Client: The target is a DUF1818 domain-containing protein from Synechococcales: MIQQEGPGWRLARDLRRNGFPFLIGGEFWAVELTEMEAKGLHALLIGLDQQHKLIRDQLMEEESITLELDQQEWWGCLEGTRDRWGLQVVLQGNGMQRRGLEGSWPPPAAQAFLAALRTVWD

My starting nanobody is: QVQLVESGGGLVQSGDSLRLSCTASGRYVRYMIMGWYRQAPGKRRELVADITALARTNYADSVKGRFTISRDNTKDTVYLQMNSLKPEDTAVYYCNARRKFGPEQYWGKGTQVTVSS

Predicted structure:
């Protein structure tokens, strides 16, 4: 079991949770994810982070950025300023076994959550 | 870019109902927070209601119980059902789209709602 948290974010992985081994959350919300949903979220956020790195050095500190990505069944947005940005995510439901969900992390919780998610399978 | 087109405004009498529609265009509009604002003569623009991508709603106290916001993401359209209208609801109603953390907002041209006594 891995459990990490900080101001405005939570991440847990517990293989004893049959079907839904992951928990993610913010200050006032939490949701459980399947392994596949968590892997999709990871790919989404890594993709947004890579896009941010490609343009970061071209921005003034106060310049606004908006980066959006569809990845599998997730949509995500990295939005804010060069070094202070939040994350918003939506998982689309399919009307059958997968429900829709939405979540968000303001800065600096977004950066901390992303860092934790990178290592949650280690 | 996001473009917003409102419709459904008009002149009605106190106690009547009206339904406003706002059709949005843009690649990711179904994920944006959509909402209605209004501005009466001599007053500041104020939030009436907004709705998230997965239909979580928020209402101003002055319209709670009378107005209902909803969205249809297959049509990229947000609706405001306005019941039990009062003269103080008279305003230009503007459709708005925004993301959670950025400063960028998109506005429609507005539609006039006039409620007579």
């Amino acid at each position: 079991m891995i459990q990490q948290e900080g101001p405005g974010w939570r991440l847990a992985r517990d293989l004893r949770r049959n079907g839904f081994p992951f928990l993610i959350g913010g200050e006032f919300w939490a949701v459980e994810l399947t392994e596949m949903e968590a892997k999709g979220l990871h790919a989404l956020l890594i993709g947004l982070d890579q896009q941010h790195k490609l343009i970061r050095d071209q921005l003034m500190e106060e310049e606004s950025i908006t980066l959006e990505l569809d990845q599998q069944e997730w949509w995500g947005c990295l939005e804010g300023t060069r070094d202070r940005w939040g994350l918003q995510v939506v998982l689309q439901g399919n009307g059958m076994q997968r429900r829709g969900l939405e979540g968000s992390w303001p800065p600096p919780a977004a950066q901390a959550f992303l860092a934790a998610l990178r290592t949650v399978w280690d | 870019q996001v473009q917003l087109v409102e419709s459904g405004g008009g002149l009605v009498q106190s106690g009547d109902s009206l339904r406003l529609s706002c059709t949005a265009s843009g690649r990711y509009v179904r994920y944006m927070i959509m909402g209605w604002y209004r501005q009466a003569p001599g007053k500041r623009r104020e939030l009436v209601a907004d709705i998230t991508a997965l239909a979580r709603t928020n209402y101003a106290d002055s319209v709670k119980g009378r107005f209902t916001i909803s969205r249809d993401n297959t049509k990229d359209t947000v609706y405001l059902q306005m019941n039990s209208l009062k003269p103080e609801d008279t305003a230009v109603y503007y459709c708005n789209a925004r993301r959670k953390f950025g400063p960028e907002q998109y506005w429609g041209k507005g539609t006039q709602v006039t409620v007579s006594s």

Where do they meet?

Consultant: Mostly on target strands, where acidic E68, D70, E79 and E102 accompany nonpolar W75, V90 and W105. All three binder CDRs contribute. Numbering runs sequentially along each chain. Every structure and outcome here is a model's prediction, not an experimental finding.

Client: What does the swap Y28K, in CDR1, do to affinity?

Consultant: Binder Y28 rests against target E68, D70 and W75. Predicted affinity falls sharply. Lysine makes no lasting contact despite the nearby acids, so charge apparently cannot replace the ring's flat surface.

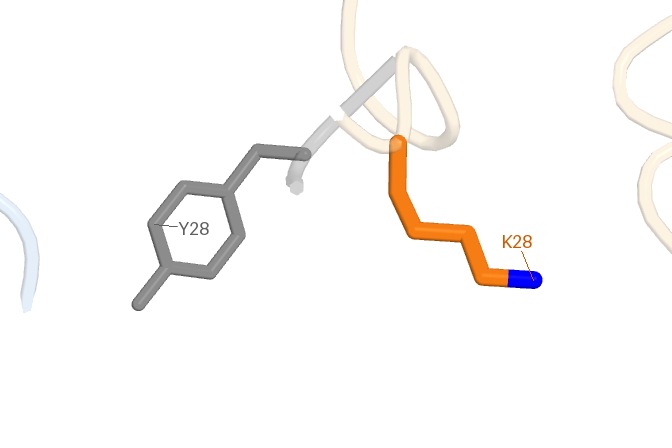
Y28K, with the old binder overlaid on the new pose; close-ups show old side chains gray, new ones orange and any nearby target residues blue. Here and below, any dashes link polar atoms that lie close in one sampled model; the text goes by what most predictions agree on, which may be fewer bonds.

Client: Would T52N, in CDR2, strengthen the grip?

Consultant: T52 hydrogen-bonds to target E102. The modelled grip weakens. Asparagine keeps that bond, so the contacts don't explain the loss.

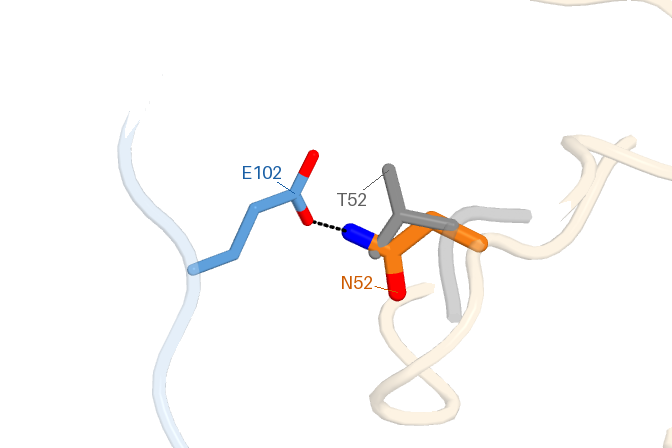
T52N beside target E102.

Client: Does K100L, in CDR3, reduce affinity?

Consultant: K100 lies against target S104. Yes, predicted affinity drops. Leucine touches target Q88 instead, while binder Y28 gains a hydrogen bond to target D70. Losing a positive charge near an acidic surface may be the cost.

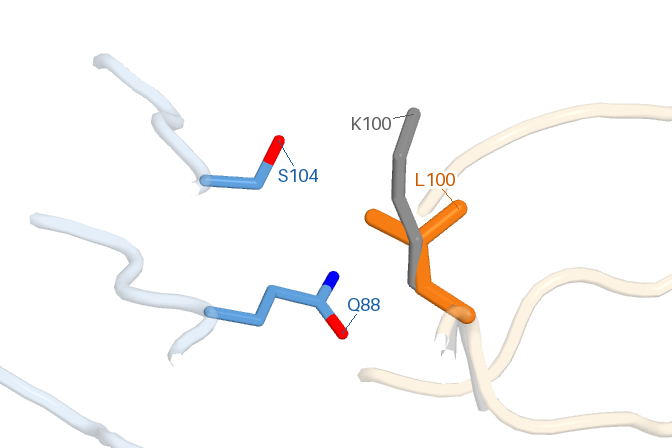
K100L with target Q88 and S104.

Client: Should Y28S be carried forward?

Consultant: It removes the ring lying on target E68, D70 and W75. No, it is predicted to undermine binding. Serine holds no steady contact, and a new salt bridge from binder R27 to target E68 apparently cannot compensate.

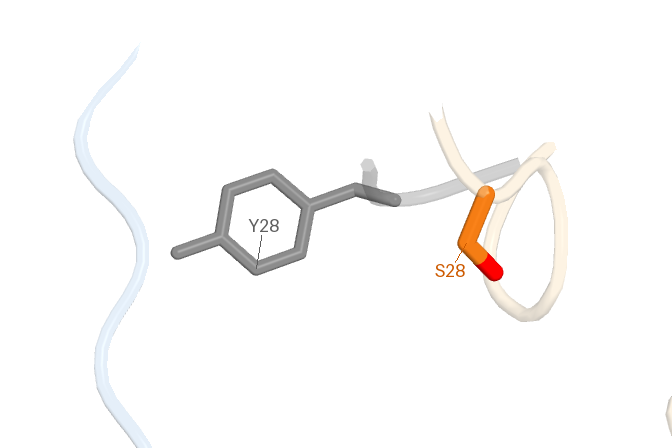
Y28S, with the old binder overlaid on the new pose.

Client: Does K100F favor or disfavor binding?

Consultant: It replaces the lysine touching target S104, and strongly disfavors binding in the model. Phenylalanine reaches both Q88 and S104, and binder Y28 again bonds to target D70. With both greasy replacements losing, this spot seems to prefer a polar, charged residue.

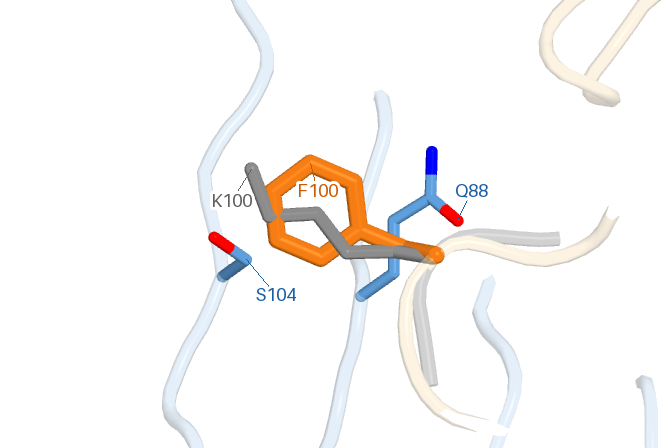
K100F with target Q88 and S104.

Client: Tell me if G102H compromises binding.

Consultant: Binder G102 hydrogen-bonds through its backbone to target E79. Predicted binding is badly compromised, and no reliable pose emerges. A side chain may crowd the loop or prevent a bend that glycine allows.

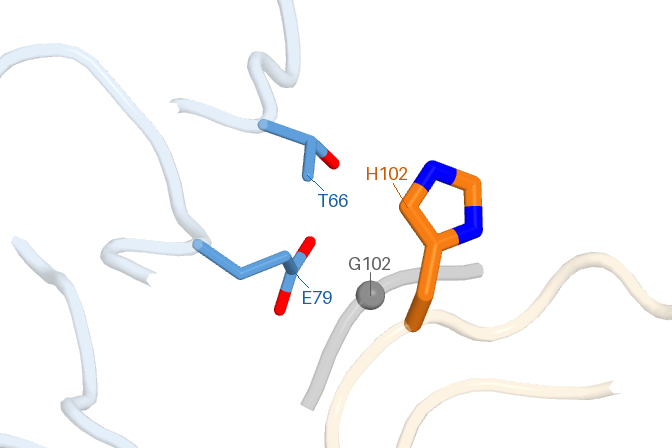
G102H near target T66 and E79.

Client: What does L54Y do to affinity?

Consultant: Binder L54 nestles against target V90, G100, L101 and E102. The swap lowers computed affinity. Tyrosine keeps those neighbors and hydrogen-bonds to the target's L91 backbone. Elsewhere, binder Y28 bonds to D70 and binder K100 to E79 and S104, but G102 loses its E79 bond. The larger ring may shift the whole fit unfavorably.

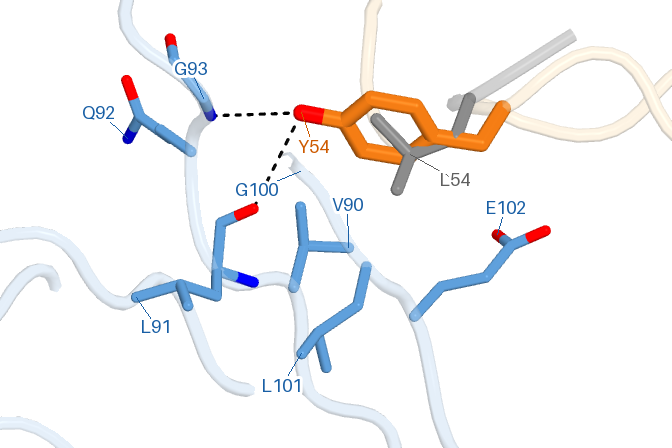
L54Y among target V90, L91, G100, L101 and E102.

Client: Would Y31N tighten the hold?

Consultant: Binder Y31 covers target W75, V90 and Q92, and hydrogen-bonds to Q92. No, the predicted hold is far weaker, with no trustworthy pose. Asparagine is probably too short and polar to cover that patch.

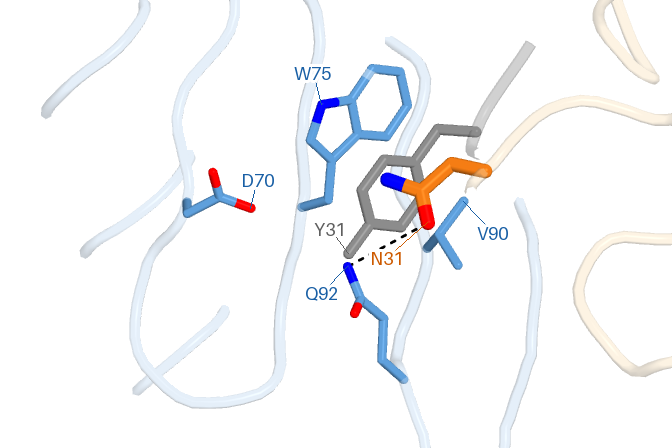
Y31N near target W75, V90 and Q92.

Client: Does Y28I reduce affinity?

Consultant: The tyrosine's partners are target E68, D70 and W75. Yes, predicted affinity falls steeply, and the placement becomes uncertain. Hydrophobic bulk alone seems a poor substitute for an aromatic ring.

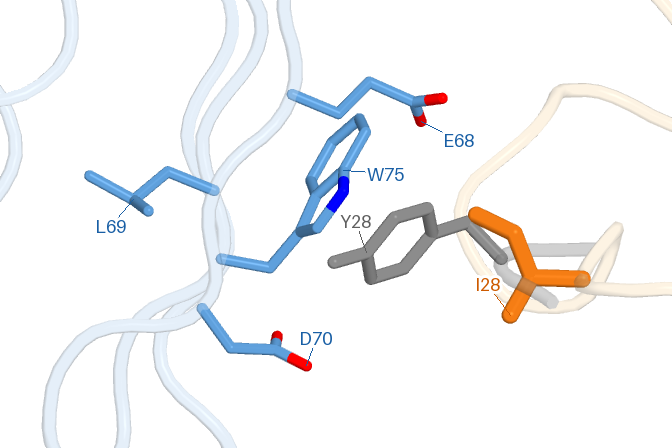
Y28I overlaid on the earlier pose, with target E68, D70 and W75.

Client: Is L54N worth adopting?

Consultant: Leucine sits on target V90 and the G100 to E102 stretch. No, expected binding suffers greatly, and the model finds no convincing pose. An amide is similar in size but probably too polar for this patch.

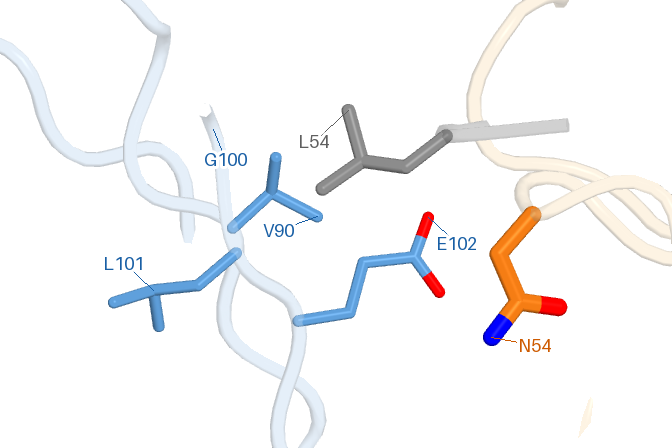
L54N with target V90, G100, L101 and E102.

Client: How about Y31I, favorable or unfavorable?

Consultant: It gives up the tyrosine on target W75, V90 and Q92. The prediction is strongly unfavorable, without a dependable pose. Isoleucine stays nonpolar but lacks the reach and the hydroxyl, which may both matter.

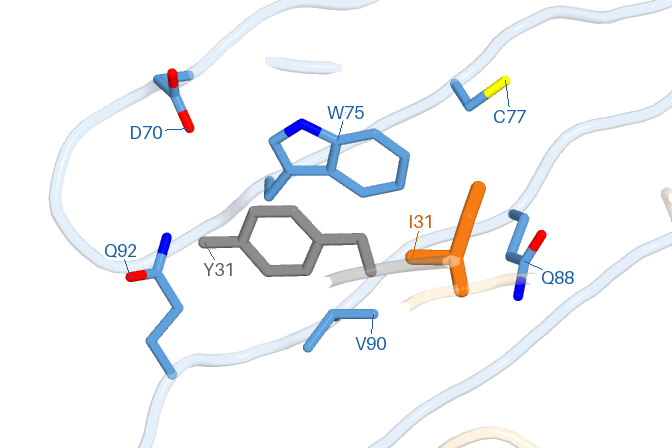
Y31I near target W75, V90 and Q92.

Client: Does P103S compromise binding?

Consultant: Binder P103 touches target S64. No, predicted binding strengthens, making this the current lead. Serine has no steady target contact, so contacts don't explain the gain. Removing proline's constraint may let CDR3 settle more comfortably.

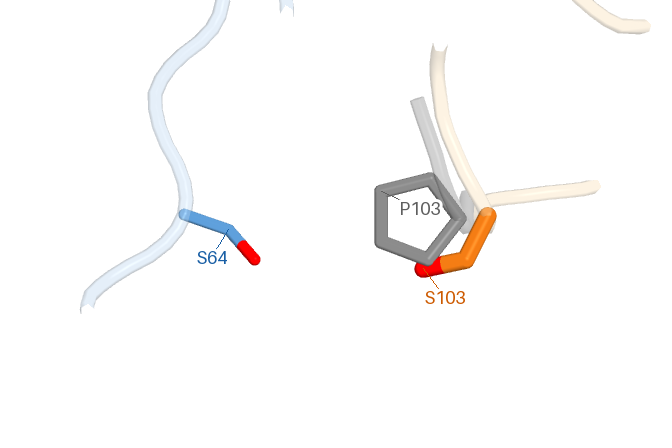
P103S beside target S64.

Client: What does adding R99K do to affinity?

Consultant: Binder R99 lies against target T66, E68 and E79, forming a salt bridge with E68. Predicted affinity rises, so P103S/R99K becomes the current lead. Lysine keeps the bridge and touches C77 and E79. The backbones of binder K100 and F101 now hydrogen-bond to E79, and binder S103 bonds to T66, though F101 leaves target L87. The slimmer cation may let the loop close around E79.

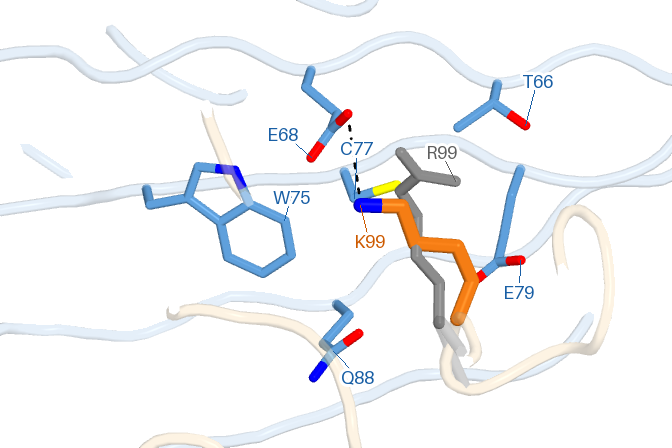
R99K with target T66, E68, C77 and E79.

Client: Would E104N strengthen the current lead's grip?

Consultant: Binder E104 touches and hydrogen-bonds to target T66, but sits near the like-charged E68. No, the modelled grip weakens. Asparagine makes no stable contact. Binder K100 and F101 lose their backbone bonds to E79, although they pick up target S104 and L87 respectively. The glutamate's hold on T66 may position the loop, outweighing any repulsion.

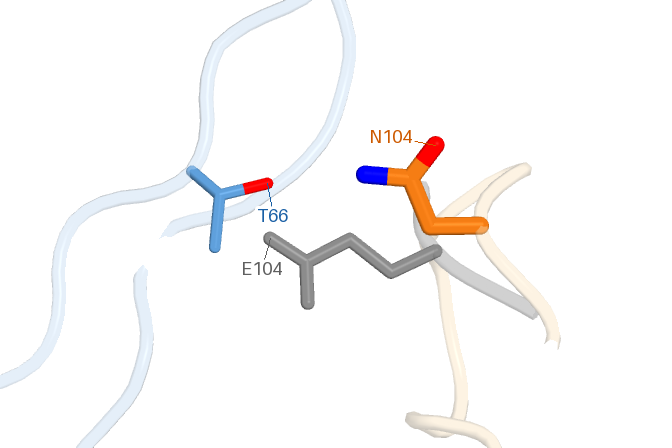
E104N beside target T66.

Client: Does G102Q reduce affinity?

Consultant: Glycine's backbone still bonds to target E79 in the current lead. Yes, predicted affinity plunges, and no credible pose remains. As with histidine, the loop seems unable to accommodate the side chain.

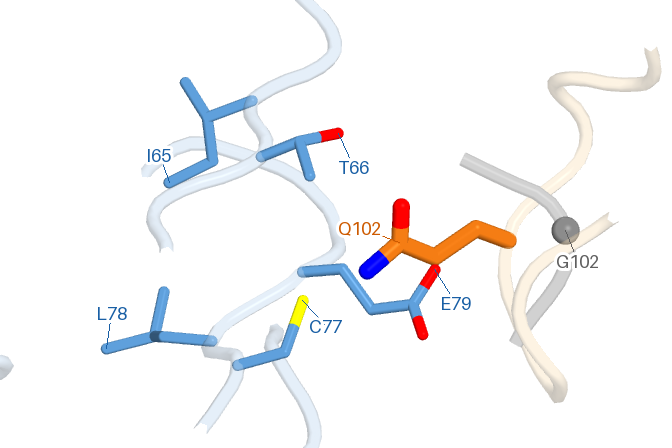
G102Q overlaid on the earlier pose, near target T66, C77 and E79.

Client: Should Y31H join the current lead?

Consultant: There Y31 rests on target W75 and V90 and bonds to Q92. No, it is expected to hurt binding severely. Histidine keeps W75 and V90 but loses the hydrogen bond, perhaps because it is too short.

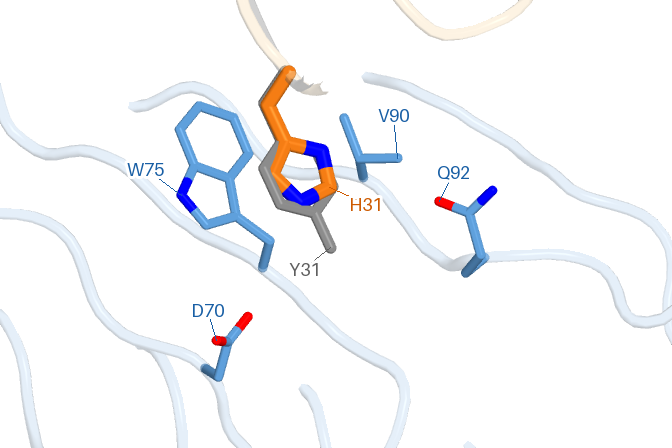
Y31H with target W75, V90 and Q92.

Client: Does F101V favor binding?

Consultant: Binder F101 contacts target E79, G86, S104, W105 and P106, with a backbone bond to E79. The swap heavily disfavors binding in the prediction, leaving the pose unresolved. Valine is probably too small to span that surface.

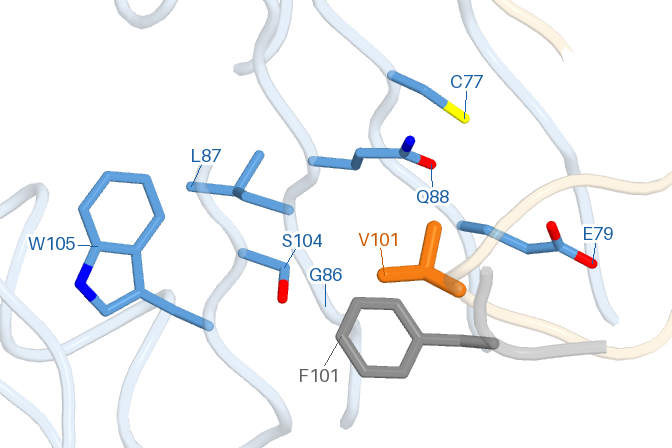
F101V near target E79, G86, S104 and W105.

Client: Tell me if Y31W compromises binding.

Consultant: It replaces the tyrosine that covers target W75 and V90 and bonds to Q92. Yes, predicted binding is seriously compromised. Tryptophan touches all three but makes no hydrogen bond. Taken together, the swaps here suggest that both tyrosine's shape and its hydroxyl count.

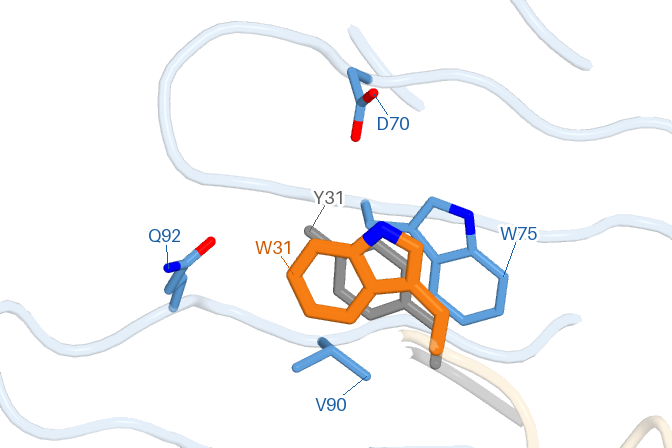
Y31W with target W75, V90 and Q92.

Client: Which design comes out best overall?

Consultant: P103S/R99K, with a confidently modelled interface and far better predicted binding than the start: QVQLVESGGGLVQSGDSLRLSCTASGRYVRYMIMGWYRQAPGKRRELVADITALARTNYADSVKGRFTISRDNTKDTVYLQMNSLKPEDTAVYYCNARKKFGSEQYWGKGTQVTVSS

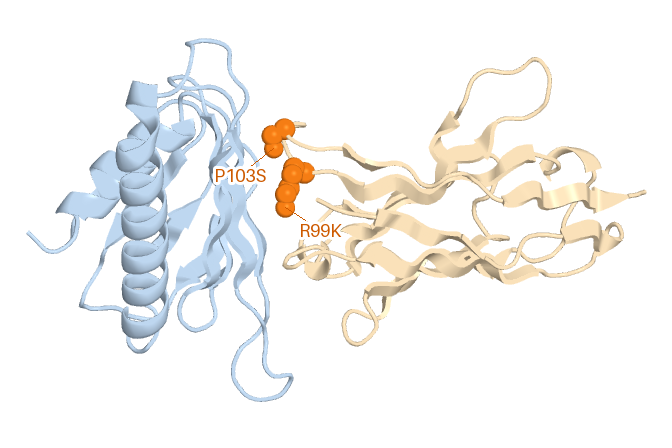
The final complex, with the target pale blue, the binder pale orange and the changed side chains as orange spheres.

Client: So what does this target want from a binder?

Consultant: In CDR1, the predictions favor tyrosine at both 28 and 31, one lying on target E68, D70 and W75, the other covering W75 and V90 and bonding to Q92. In CDR2, they favor a compact hydrophobe, leucine, at 54, with T52 hydrogen-bonding to target E102. Binder R56 forms a salt bridge there too, though no round varies it.

In CDR3, they favor lysine at 99 to pair with target E68, lysine at 100, phenylalanine at 101 against target W105 and P106, glycine at 102, serine at 103 and glutamate at 104 to hold target T66. That loop surrounds target E79 with backbone hydrogen bonds from positions 100 through 103.

The predictions argue against replacing the aromatics, adding bulk at 102, making 100 greasy, or making 54 larger or polar. Extra contacts alone, as L54Y and K100F suggest, do not ensure a better predicted fit.